A binder for this site on a Cro/Cl family transcriptional regulator from Pseudomonadota has to cover a mostly helical surface rich in lysine and arginine. These side chains carry a positive charge at the end of a greasy, flexible stem, and taking them out of water costs energy that the interface must repay. The structures and binding effects described here were all predicted, and none was measured.

The target sequence was: MEELKHFLNSLSLKEQRDFAERCGTTLGYLRKSISKKSILGAEICVAIERESKGEVTRKHLVPHWEFRWPELIE

The starting antibody Fv was: VH: EVQLVESGGGLVQPGGSLRLSCAASGFTFSKADMNWVRQAPGKGLEWVGQIDSKPFGYTTHYAESVKGRFTISRDDSKNSLYLQMNSLKTEDTAVYYCARENIEDFYALDYWGQGTTVTVSS VL: DIVMTQTPLSLSVTPGQPASISCKSSQSLVDELGFTQLNWVLQKPGQSPQRLIYEASRRFSGVPDRFSGSGSGTDFTLKISRVEAEDVGVYYCMQILDPPTFGQGTKLEIK

Modelled complex:
Amino acid sequence: MEELKHFLNSLSLKEQRDFAERCGTTLGYLRKSISKKSILGAEICVAIERESKGEVTRKHLVPHWEFRWPELIE
Amino acid sequence: EVQLVESGGGLVQPGGSLRLSCAASGFTFSKADMNWVRQAPGKGLEWVGQIDSKPFGYTTHYAESVKGRFTISRDDSKNSLYLQMNSLKTEDTAVYYCARENIEDFYALDYWGQGTTVTVSS
Amino acid sequence: DIVMTQTPLSLSVTPGQPASISCKSSQSLVDELGFTQLNWVLQKPGQSPQRLIYEASRRFSGVPDRFSGSGSGTDFTLKISRVEAEDVGVYYCMQILDPPTFGQGTKLEIK
Repeated sequence: MEELKHFLNSLSLKEQRDFAERCGTTLGYLRKSISKKSILGAEICVAIERESKGEVTRKHLVPHWEFRWPELIE
Repeated sequence: EVQLVESGGGLVQPGGSLRLSCAASGFTFSKADMNWVRQAPGKGLEWVGQIDSKPFGYTTHYAESVKGRFTISRDDSKNSLYLQMNSLKTEDTAVYYCARENIEDFYALDYWGQGTTVTVSS
Repeated sequence: DIVMTQTPLSLSVTPGQPASISCKSSQSLVDELGFTQLNWVLQKPGQSPQRLIYEASRRFSGVPDRFSGSGSGTDFTLKISRVEAEDVGVYYCMQILDPPTFGQGTKLEIK
């Protein structure tokens, strides 16, 4: 979540809104999830990784991501 | 259109109890944090408490002045917010508003109900 | 709790003239993402509070252009460029950083 916070803070407000929309969510949902340290849904996590061009990964977003995406274990 | 309608206010003796309701419509209720705000006669606004939305675990938060006496709850299937007020004091006399926290782009109490009046007196 | 202090507490304005209301917070209202959690609300006589400004300076939809908010950190201002009769009421600044608190209110009246 710190990586997502840092990434969003590098964007203007308009860019943050556009990013959230491309991820299939809202900026309000992302902001609230960061503040409450909530685990984001799997589809949104994949979309964040795609739309951030890998700057924020599913591994960054989910503690114990191995249980959700065991295929990512190396 | 977003609408919030409070009900259940009335006259009650000190030490009594009252349950307020807020009926919501025009938005996805389960996504919204909901708040109670009160206004004593001739006074300003005072935040009473909040209940988080379903994705955030329905956690409740209270102003120190009401903690332990008031309980906020919600029923998403009925689009309703509740305030159970116990051990009421004369200083709890106020108009009670329910208010929605914006869930789209920004944090703000963006819609308010008309209020319901609670009078606590002997 | 974050203390919100409004000045003046009462303001009497000739129609068509500007009005300015100050709000100061006891600590910064900037959140972890850099947004300022300062709102302005208006309570018209006999009505419930209604939204005006969010994030210190952004108008809610339907709020007239004559309302503008400014400031950051701890010092904020609401301005009305030309006061109209419908603007009468009590203006509150409010922080929603944690836990929500309100200023004392500024009553705006017409001379």

HC and LC mark the binder's heavy and light chains, each numbered sequentially. At the start, HC Asp33 and HC Asp52 formed salt bridges with target Lys32 and Lys36, respectively, and HC Phe56 lay against both lysines. LC Asp31 and LC Glu55 paired with target Arg31, while the CDR-H3 backbone hydrogen-bonded to target Thr26 and Gly28. Each trial was built on the best design so far, the reference, and judged against it.

Trial 1 brought in HC F106I with LC Y54H/R58Y. HC Phe106 had grazed target Arg17 and Arg31, the framework residue LC Tyr54 had just reached Arg17, and LC Arg58 had rested on target Leu13. The set made little difference to predicted binding and was not kept. HC Ile106 settled against target Gly28 and Lys32, but LC His54 had no lasting contact, LC Tyr58 only skimmed Leu13, and HC Asp105 lost its backbone hydrogen bond to Arg31. Gains and losses may have cancelled.

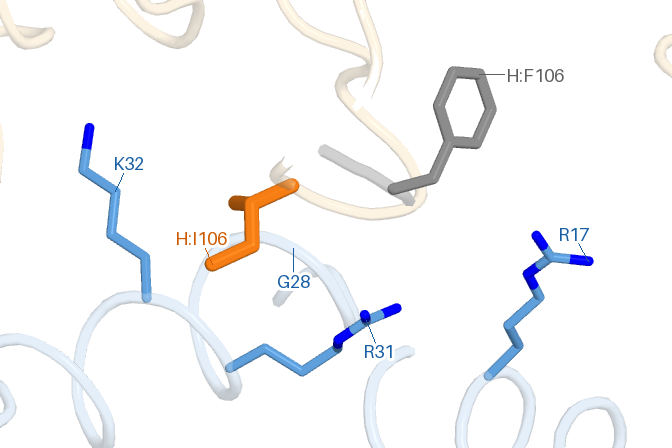
HC F106I is shown with the old side chain in gray, the new one in orange, and target Arg17, Gly28, Arg31 and Lys32 in blue. Throughout, dashed lines are the polar contacts of just the one model drawn; the text counts only contacts that most of the models share.

Trial 2 combined HC F106Y with LC D31E/F35Y. All three positions bordered target Arg31: HC Phe106 loosely, LC Asp31 through its salt bridge, and LC Phe35 by packing against it and target Leu13. For this combination, binding was expected to rise, and it became the reference. LC Tyr35 stayed on Arg31 and hydrogen-bonded to target Gln16, whereas LC Glu31 lost the salt bridge and HC Tyr106 made only glancing contact. Elsewhere, HC Ile103 gained packing on target Tyr29, and LC Leu33 on target Leu8. The new hydrogen bond and packing plausibly outweighed the lost ion pair, though no single change could be credited.

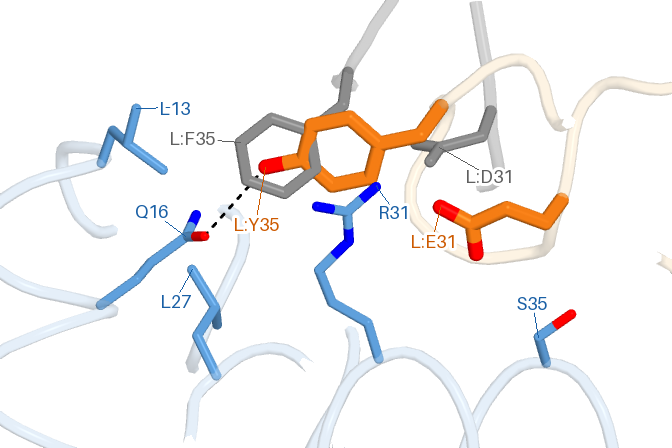
LC D31E/F35Y is shown with target Leu13, Gln16, Leu27, Arg31 and Ser35.

Trial 3 made HC I103W/E104Y/D105Y in CDR-H3, along with LC E31Q. HC Ile103 and Glu104 had made backbone hydrogen bonds within the target stretch from Thr26 to Tyr29, HC Asp105 had paired with target Arg17, and LC Glu31 had brushed target Arg31 and Ser35. Relative to the reference, the changes lowered predicted affinity and were dropped. The variant could not be placed reliably, so its contacts were unknown. Consecutive aromatics may have crowded a loop that approached the target backbone closely, and three acids had also been removed beside a basic surface.

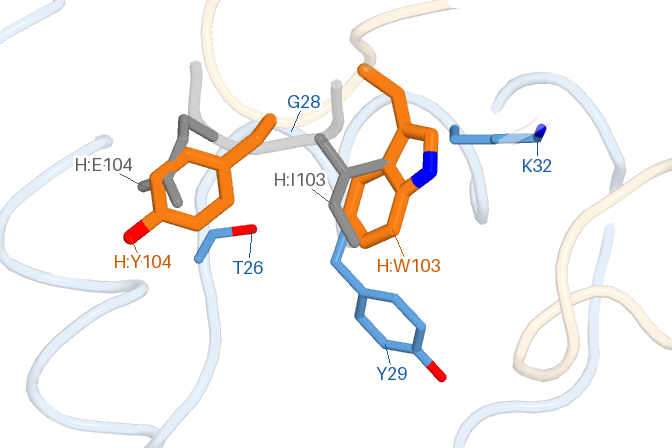
HC I103W/E104Y is shown with target Thr26, Gly28, Tyr29 and Lys32.

Trial 4 introduced HC D33Y/F56R/E101Y/D105T. HC Asp33 and Glu101 had both formed salt bridges with target Lys32, HC Phe56 had covered target Tyr29, Lys32 and Ser33, and HC Asp105 had engaged target Arg17 and Arg31. With these changes present, modelled binding appeared greatly diminished, and the reference stood. No dependable pose emerged. Taking away the lysine's acidic partners while putting an arginine next to it probably made its charge costly to bury.

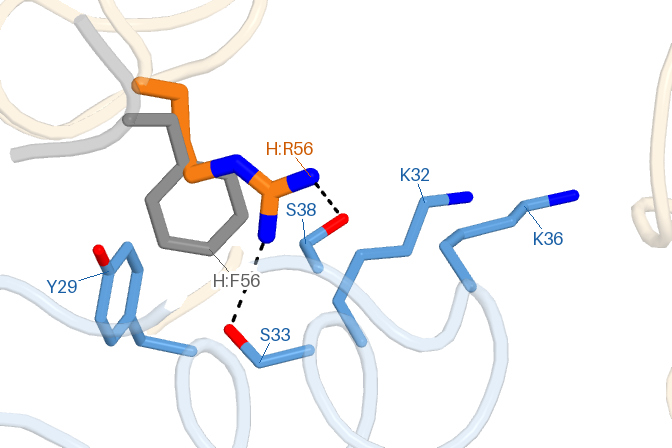
HC F56R is shown with target Tyr29, Lys32, Ser33, Lys36 and Ser38.

Trial 5 concerned HC K31F/D33R/Y107N. HC Lys31 had made no steady contact, while HC Asp33 had paired with target Lys32 and HC Tyr107 had lain against it. The set was predicted to hurt binding badly and was discarded. Its bound geometry was uncertain, but reversing the charge beside Lys32 would be expected to repel it, and asparagine offers much less packing surface than tyrosine.

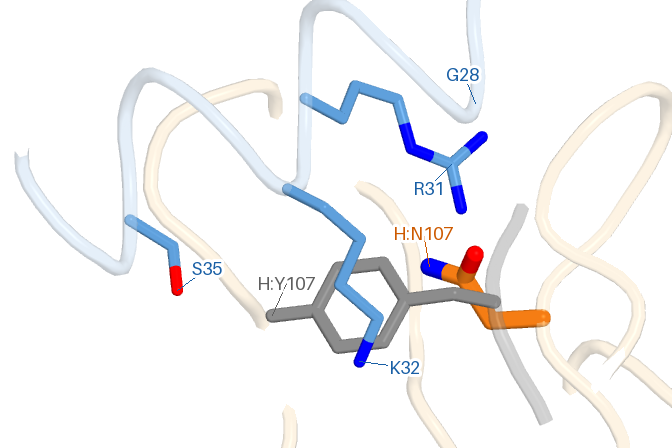
HC Y107N is shown with target Gly28, Arg31, Lys32 and Ser35.

Trial 6 made HC F56W alone, at the CDR-H2 ring that had rested on target Tyr29, Lys32 and Ser33. For this change, binding was expected to fall, so phenylalanine stayed. There was no trustworthy pose to inspect, but the result showed that being aromatic was not sufficient here. The larger indole may have fitted poorly where a phenyl ring sat comfortably.

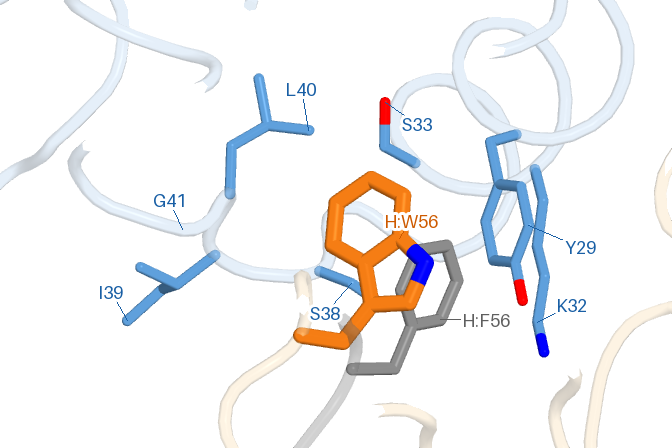
HC F56W is shown with target residues including Tyr29, Lys32, Ser33 and Ser38.

Trial 7 used HC F56L/E104Y, replacing that same ring and the glutamate whose backbone had bonded to that of target Gly28. Against the reference, the pair lowered computed affinity and was set aside. The pose was unresolved. Leucine may have lacked the flat face needed over the target lysine, but the exchange of an acid for a bulky ring at HC 104 could equally have been responsible.

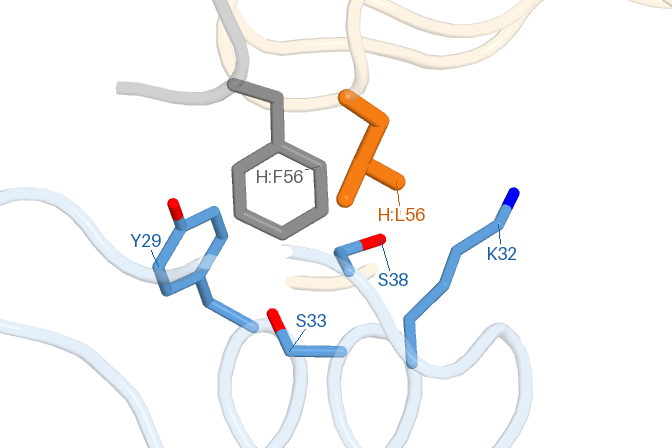
HC F56L is shown with target Tyr29, Lys32, Ser33 and Ser38.

Trial 8 joined HC D33W to LC E32Y. HC Asp33 had paired with target Lys32, while LC Glu32 in CDR-L1 had formed a salt bridge with target Lys5 and packed against it and Ile34. In the presence of both changes, predicted binding was sharply diminished, and neither was kept. The variant had no well-defined placement. Each change removed a lysine's counter-charge, for which an aromatic ring was probably a poor substitute.

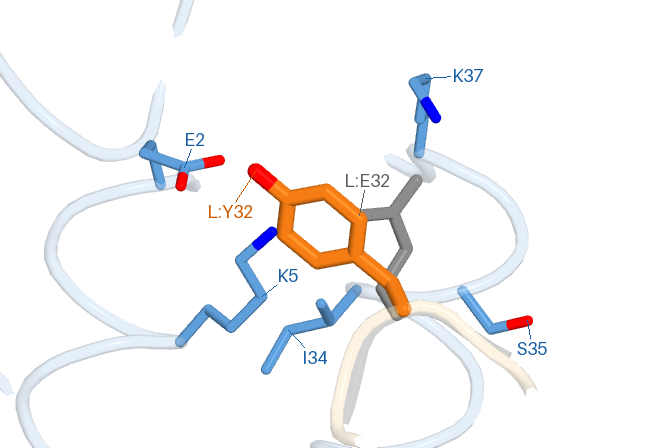
LC E32Y is overlaid on the reference pose, with target Glu2, Lys5, Ile34, Ser35 and Lys37.

Trial 9 involved HC D33Y/F56Q/I103H and LC L97E. HC Asp33 and Phe56 had flanked target Lys32, HC Ile103 had packed on target Tyr29 amid its backbone hydrogen bonds, and LC Leu97 in CDR-L3 had lightly touched target Ser35 and Lys36. The combination hurt modelled binding, leaving the reference in place. No contacts could be assigned with confidence. Whatever the new acid offered near Lys36, it seemingly did not make up for disturbing the surroundings of Lys32.

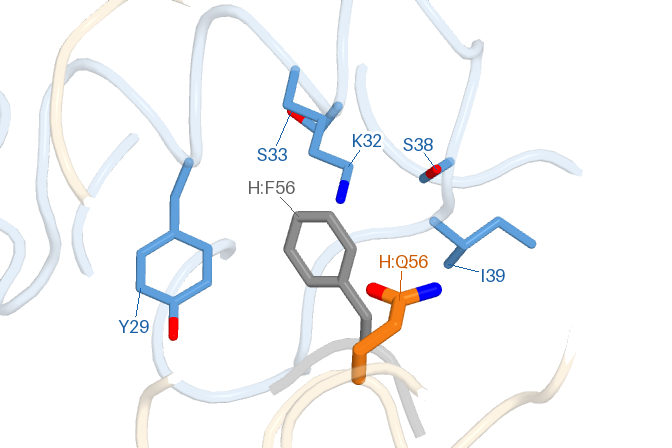
HC F56Q is overlaid on the reference pose, with target Tyr29, Lys32, Ser33, Ser38 and Ile39.

Trial 10 paired HC I103M with LC E32D. HC Ile103 had lain on target Tyr29 and made backbone hydrogen bonds with Thr26, Gly28 and Tyr29, and LC Glu32 had engaged target Lys5 and Ile34. For this pair, binding was expected to rise, and both changes were carried forward. HC Met103 packed on Lys32 as well as Tyr29, keeping the bond to Thr26 but losing the others. LC Asp32 retained the packing without the Lys5 salt bridge. Methionine's flexible reach may have helped, although the contacts did not clearly explain the gain.

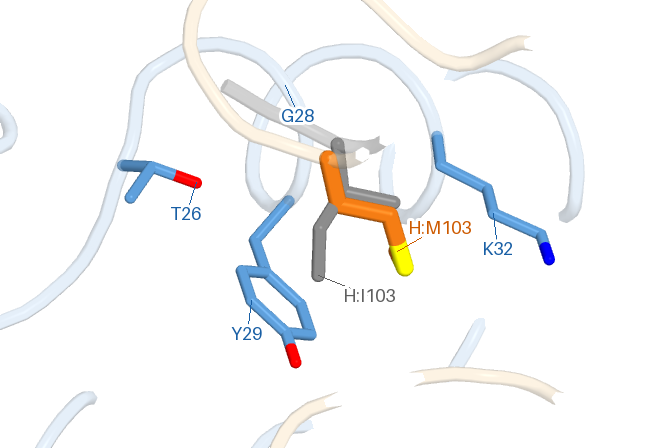
HC I103M is shown with target Thr26, Gly28, Tyr29 and Lys32.

Trial 11 made HC E104T/Y106V and LC E31D/L97Y. In the reference, HC Glu104 had backbone hydrogen bonds with target Thr26, Leu27 and Gly28, and HC Tyr106 skimmed Gly28 and Arg31. LC Glu31 had a salt bridge with Arg31, and LC Leu97 a backbone hydrogen bond to target Lys36. From that baseline, the changes lowered predicted affinity and were dropped. Without a reliable pose the cause stayed open, but threonine and valine branch close to the main chain and may have shifted the CDR-H3 backbone away from its partners.

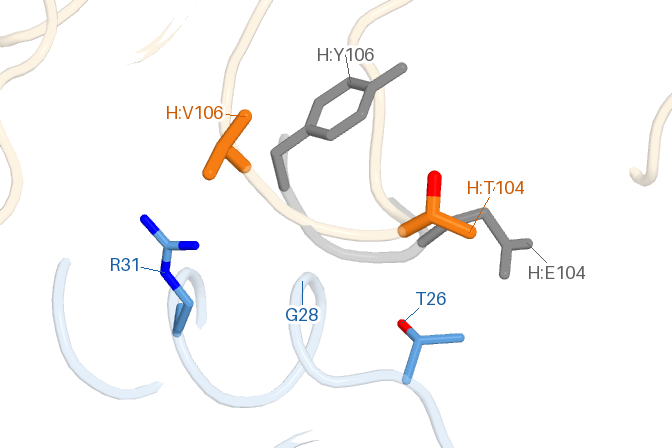
HC E104T/Y106V is shown with target Thr26, Gly28 and Arg31.

Trial 12 combined HC S53A/M103I/A108G with LC Q37R. HC Ser53 had grazed target Tyr29, HC Met103 had covered Tyr29 and Lys32, HC Ala108 had no stable contact, and LC Gln37 had just reached target Arg31. With these changes present, modelled binding appeared enhanced, and the variant became the reference. The restored HC Ile103 bonded backbone to backbone with Tyr29, while HC Ala53 and Gly108 made no steady contact. Target Lys32 exchanged HC Glu101 for HC Asp52 as a partner. HC Glu104 and Tyr106 gained packing on target Thr26 and Gly28, respectively, and HC Asp105 lost its packing on target Arg17. LC Arg37 put a like charge near Arg31, ordinarily a penalty, so the benefit may have come from a general resettling of the loops.

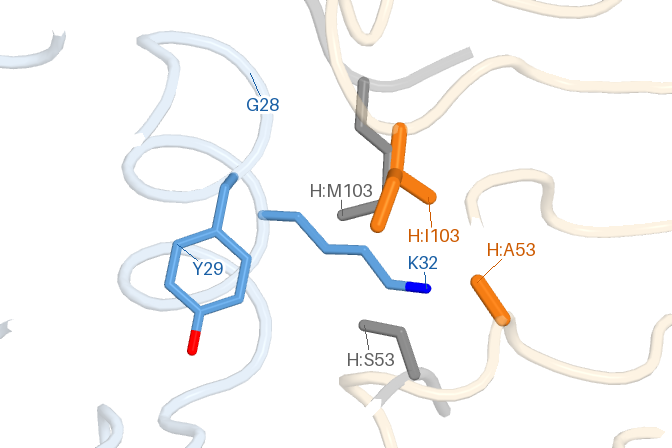
HC S53A/M103I is shown with target Gly28, Tyr29 and Lys32.

Trial 13 turned to LC D32E, lengthening an aspartate that had rested against target Lys5 and Ile34. It left predicted binding essentially unchanged, and aspartate stayed. The glutamate kept the packing and recovered the salt bridge to Lys5. That ion pair perhaps earned only about what it cost in lost hydration and side-chain freedom.

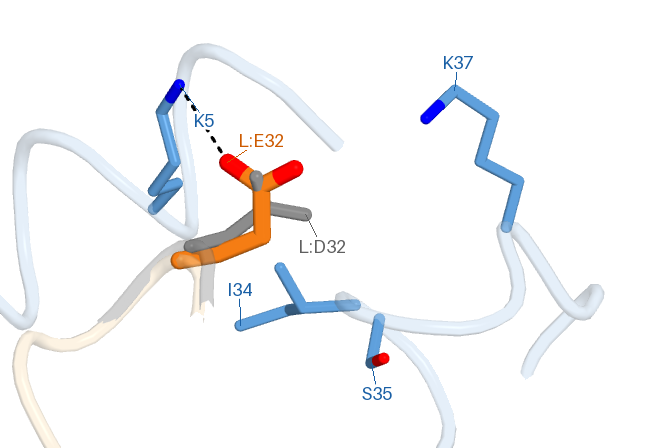
LC D32E is shown with target Lys5, Ile34, Ser35 and Lys37.

Trial 14 made HC D33E, at the CDR-H1 acid paired with target Lys32. For this change, binding was expected to hold, and the reference was retained. The salt bridge survived. HC Phe56 added packing on target Lys36, and HC Ile103 on Tyr29 and Lys32, while HC Glu104 lost its packing on target Thr26. Charge therefore seemed to matter more than length here, consistent with the losses in every combination that had removed this acid.

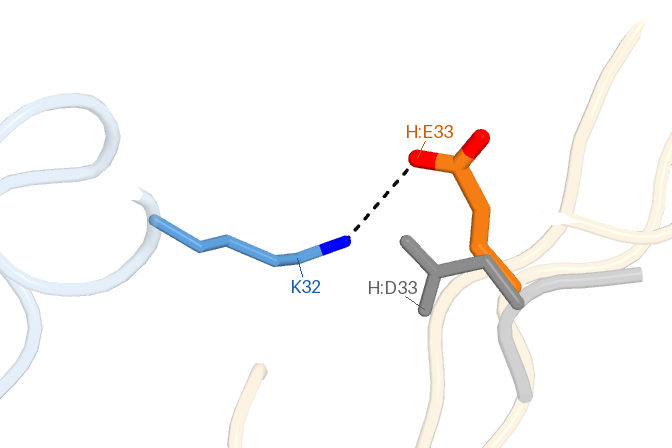
HC D33E is shown with target Lys32.

Trial 15 introduced HC I103P with LC Y35F/R37Y. HC Ile103 had bonded to the backbone of target Tyr29. LC Tyr35 had packed on target Leu13 and Arg31 and hydrogen-bonded to Gln16, and LC Arg37 had sat close to Arg31. Relative to the reference, the set lowered computed affinity greatly and was rejected. LC Tyr37 packed on Arg31 and hydrogen-bonded to it, while LC Phe35 gained target Leu27 but lost Gln16. HC Pro103 had no lasting contact, HC Glu104 lost its backbone bond with target Gly28, and target Lys32 switched from HC Asp52 back to Glu101. Proline has no amide hydrogen to donate and restricts the main chain, so disruption of CDR-H3 was a likely cause, though it was not isolated.

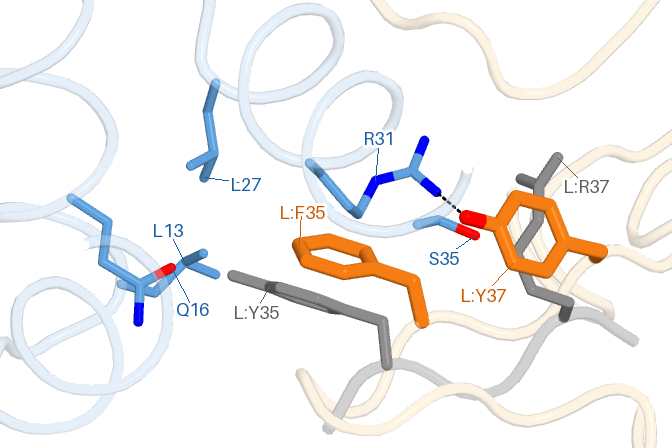
LC Y35F/R37Y is shown with target Leu13, Gln16, Leu27, Arg31 and Ser35.

Trial 16 made LC G34N, at a CDR-L1 glycine with no steady target contact. In its presence, predicted binding appeared enhanced, and the change was kept. LC Asn34 only brushed target Asn9, but its neighbours' contacts shifted. LC Glu31 traded its salt bridge with target Arg31 for a hydrogen bond to Ser35, LC Asp32 gained a salt bridge with target Lys5 while leaving Ile34, and LC Tyr35 came off target Leu13. The effect was probably indirect, with asparagine favoring a different loop shape.

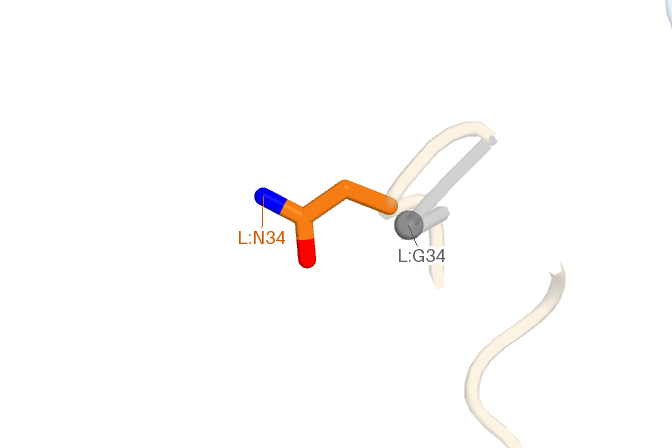
LC G34N is shown with no target residue near enough to be drawn.

That variant was the best overall, with a confidently modelled interface and far better predicted binding than the start. It carried HC S53A/F106Y/A108G and LC D31E/E32D/G34N/F35Y/Q37R.

Its sequence was: VH: EVQLVESGGGLVQPGGSLRLSCAASGFTFSKADMNWVRQAPGKGLEWVGQIDAKPFGYTTHYAESVKGRFTISRDDSKNSLYLQMNSLKTEDTAVYYCARENIEDYYGLDYWGQGTTVTVSS VL: DIVMTQTPLSLSVTPGQPASISCKSSQSLVEDLNYTRLNWVLQKPGQSPQRLIYEASRRFSGVPDRFSGSGSGTDFTLKISRVEAEDVGVYYCMQILDPPTFGQGTKLEIK

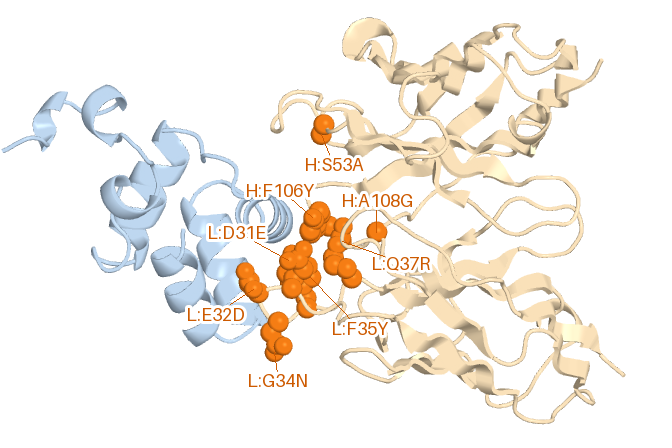
The whole final complex is shown with the target in pale blue, the binder in pale orange, and side chains that differ from the start as orange spheres.

The predictions favored a binder that met the target's basic side chains with both charge and packing. Around target Lys32, that meant acids at HC 33 and 52, with either aspartate or glutamate serving at 33, and phenylalanine at HC 56. Around target Arg31, it meant LC Glu55 for the charge and LC Leu33, LC Tyr35 and HC Tyr106 for cover. Either acid at LC 32 suited target Lys5, asparagine was preferred to glycine at LC 34, and HC Tyr107 supplied a hydrogen bond to target Arg17. HC 103 and 104 contributed backbone hydrogen bonds along target Thr26 to Tyr29, with isoleucine or methionine accepted at 103.

The predictions disfavored tryptophan at HC 56, along with combinations that otherwise replaced that phenylalanine, removed the acid at HC 33, or put proline or aromatics at HC 103 or tyrosine at HC 104. An extra salt bridge alone did not ensure a predicted gain, and the better designs preserved both the acidic, aromatic surroundings of target Lys32 and the close approach of the CDR-H3 backbone.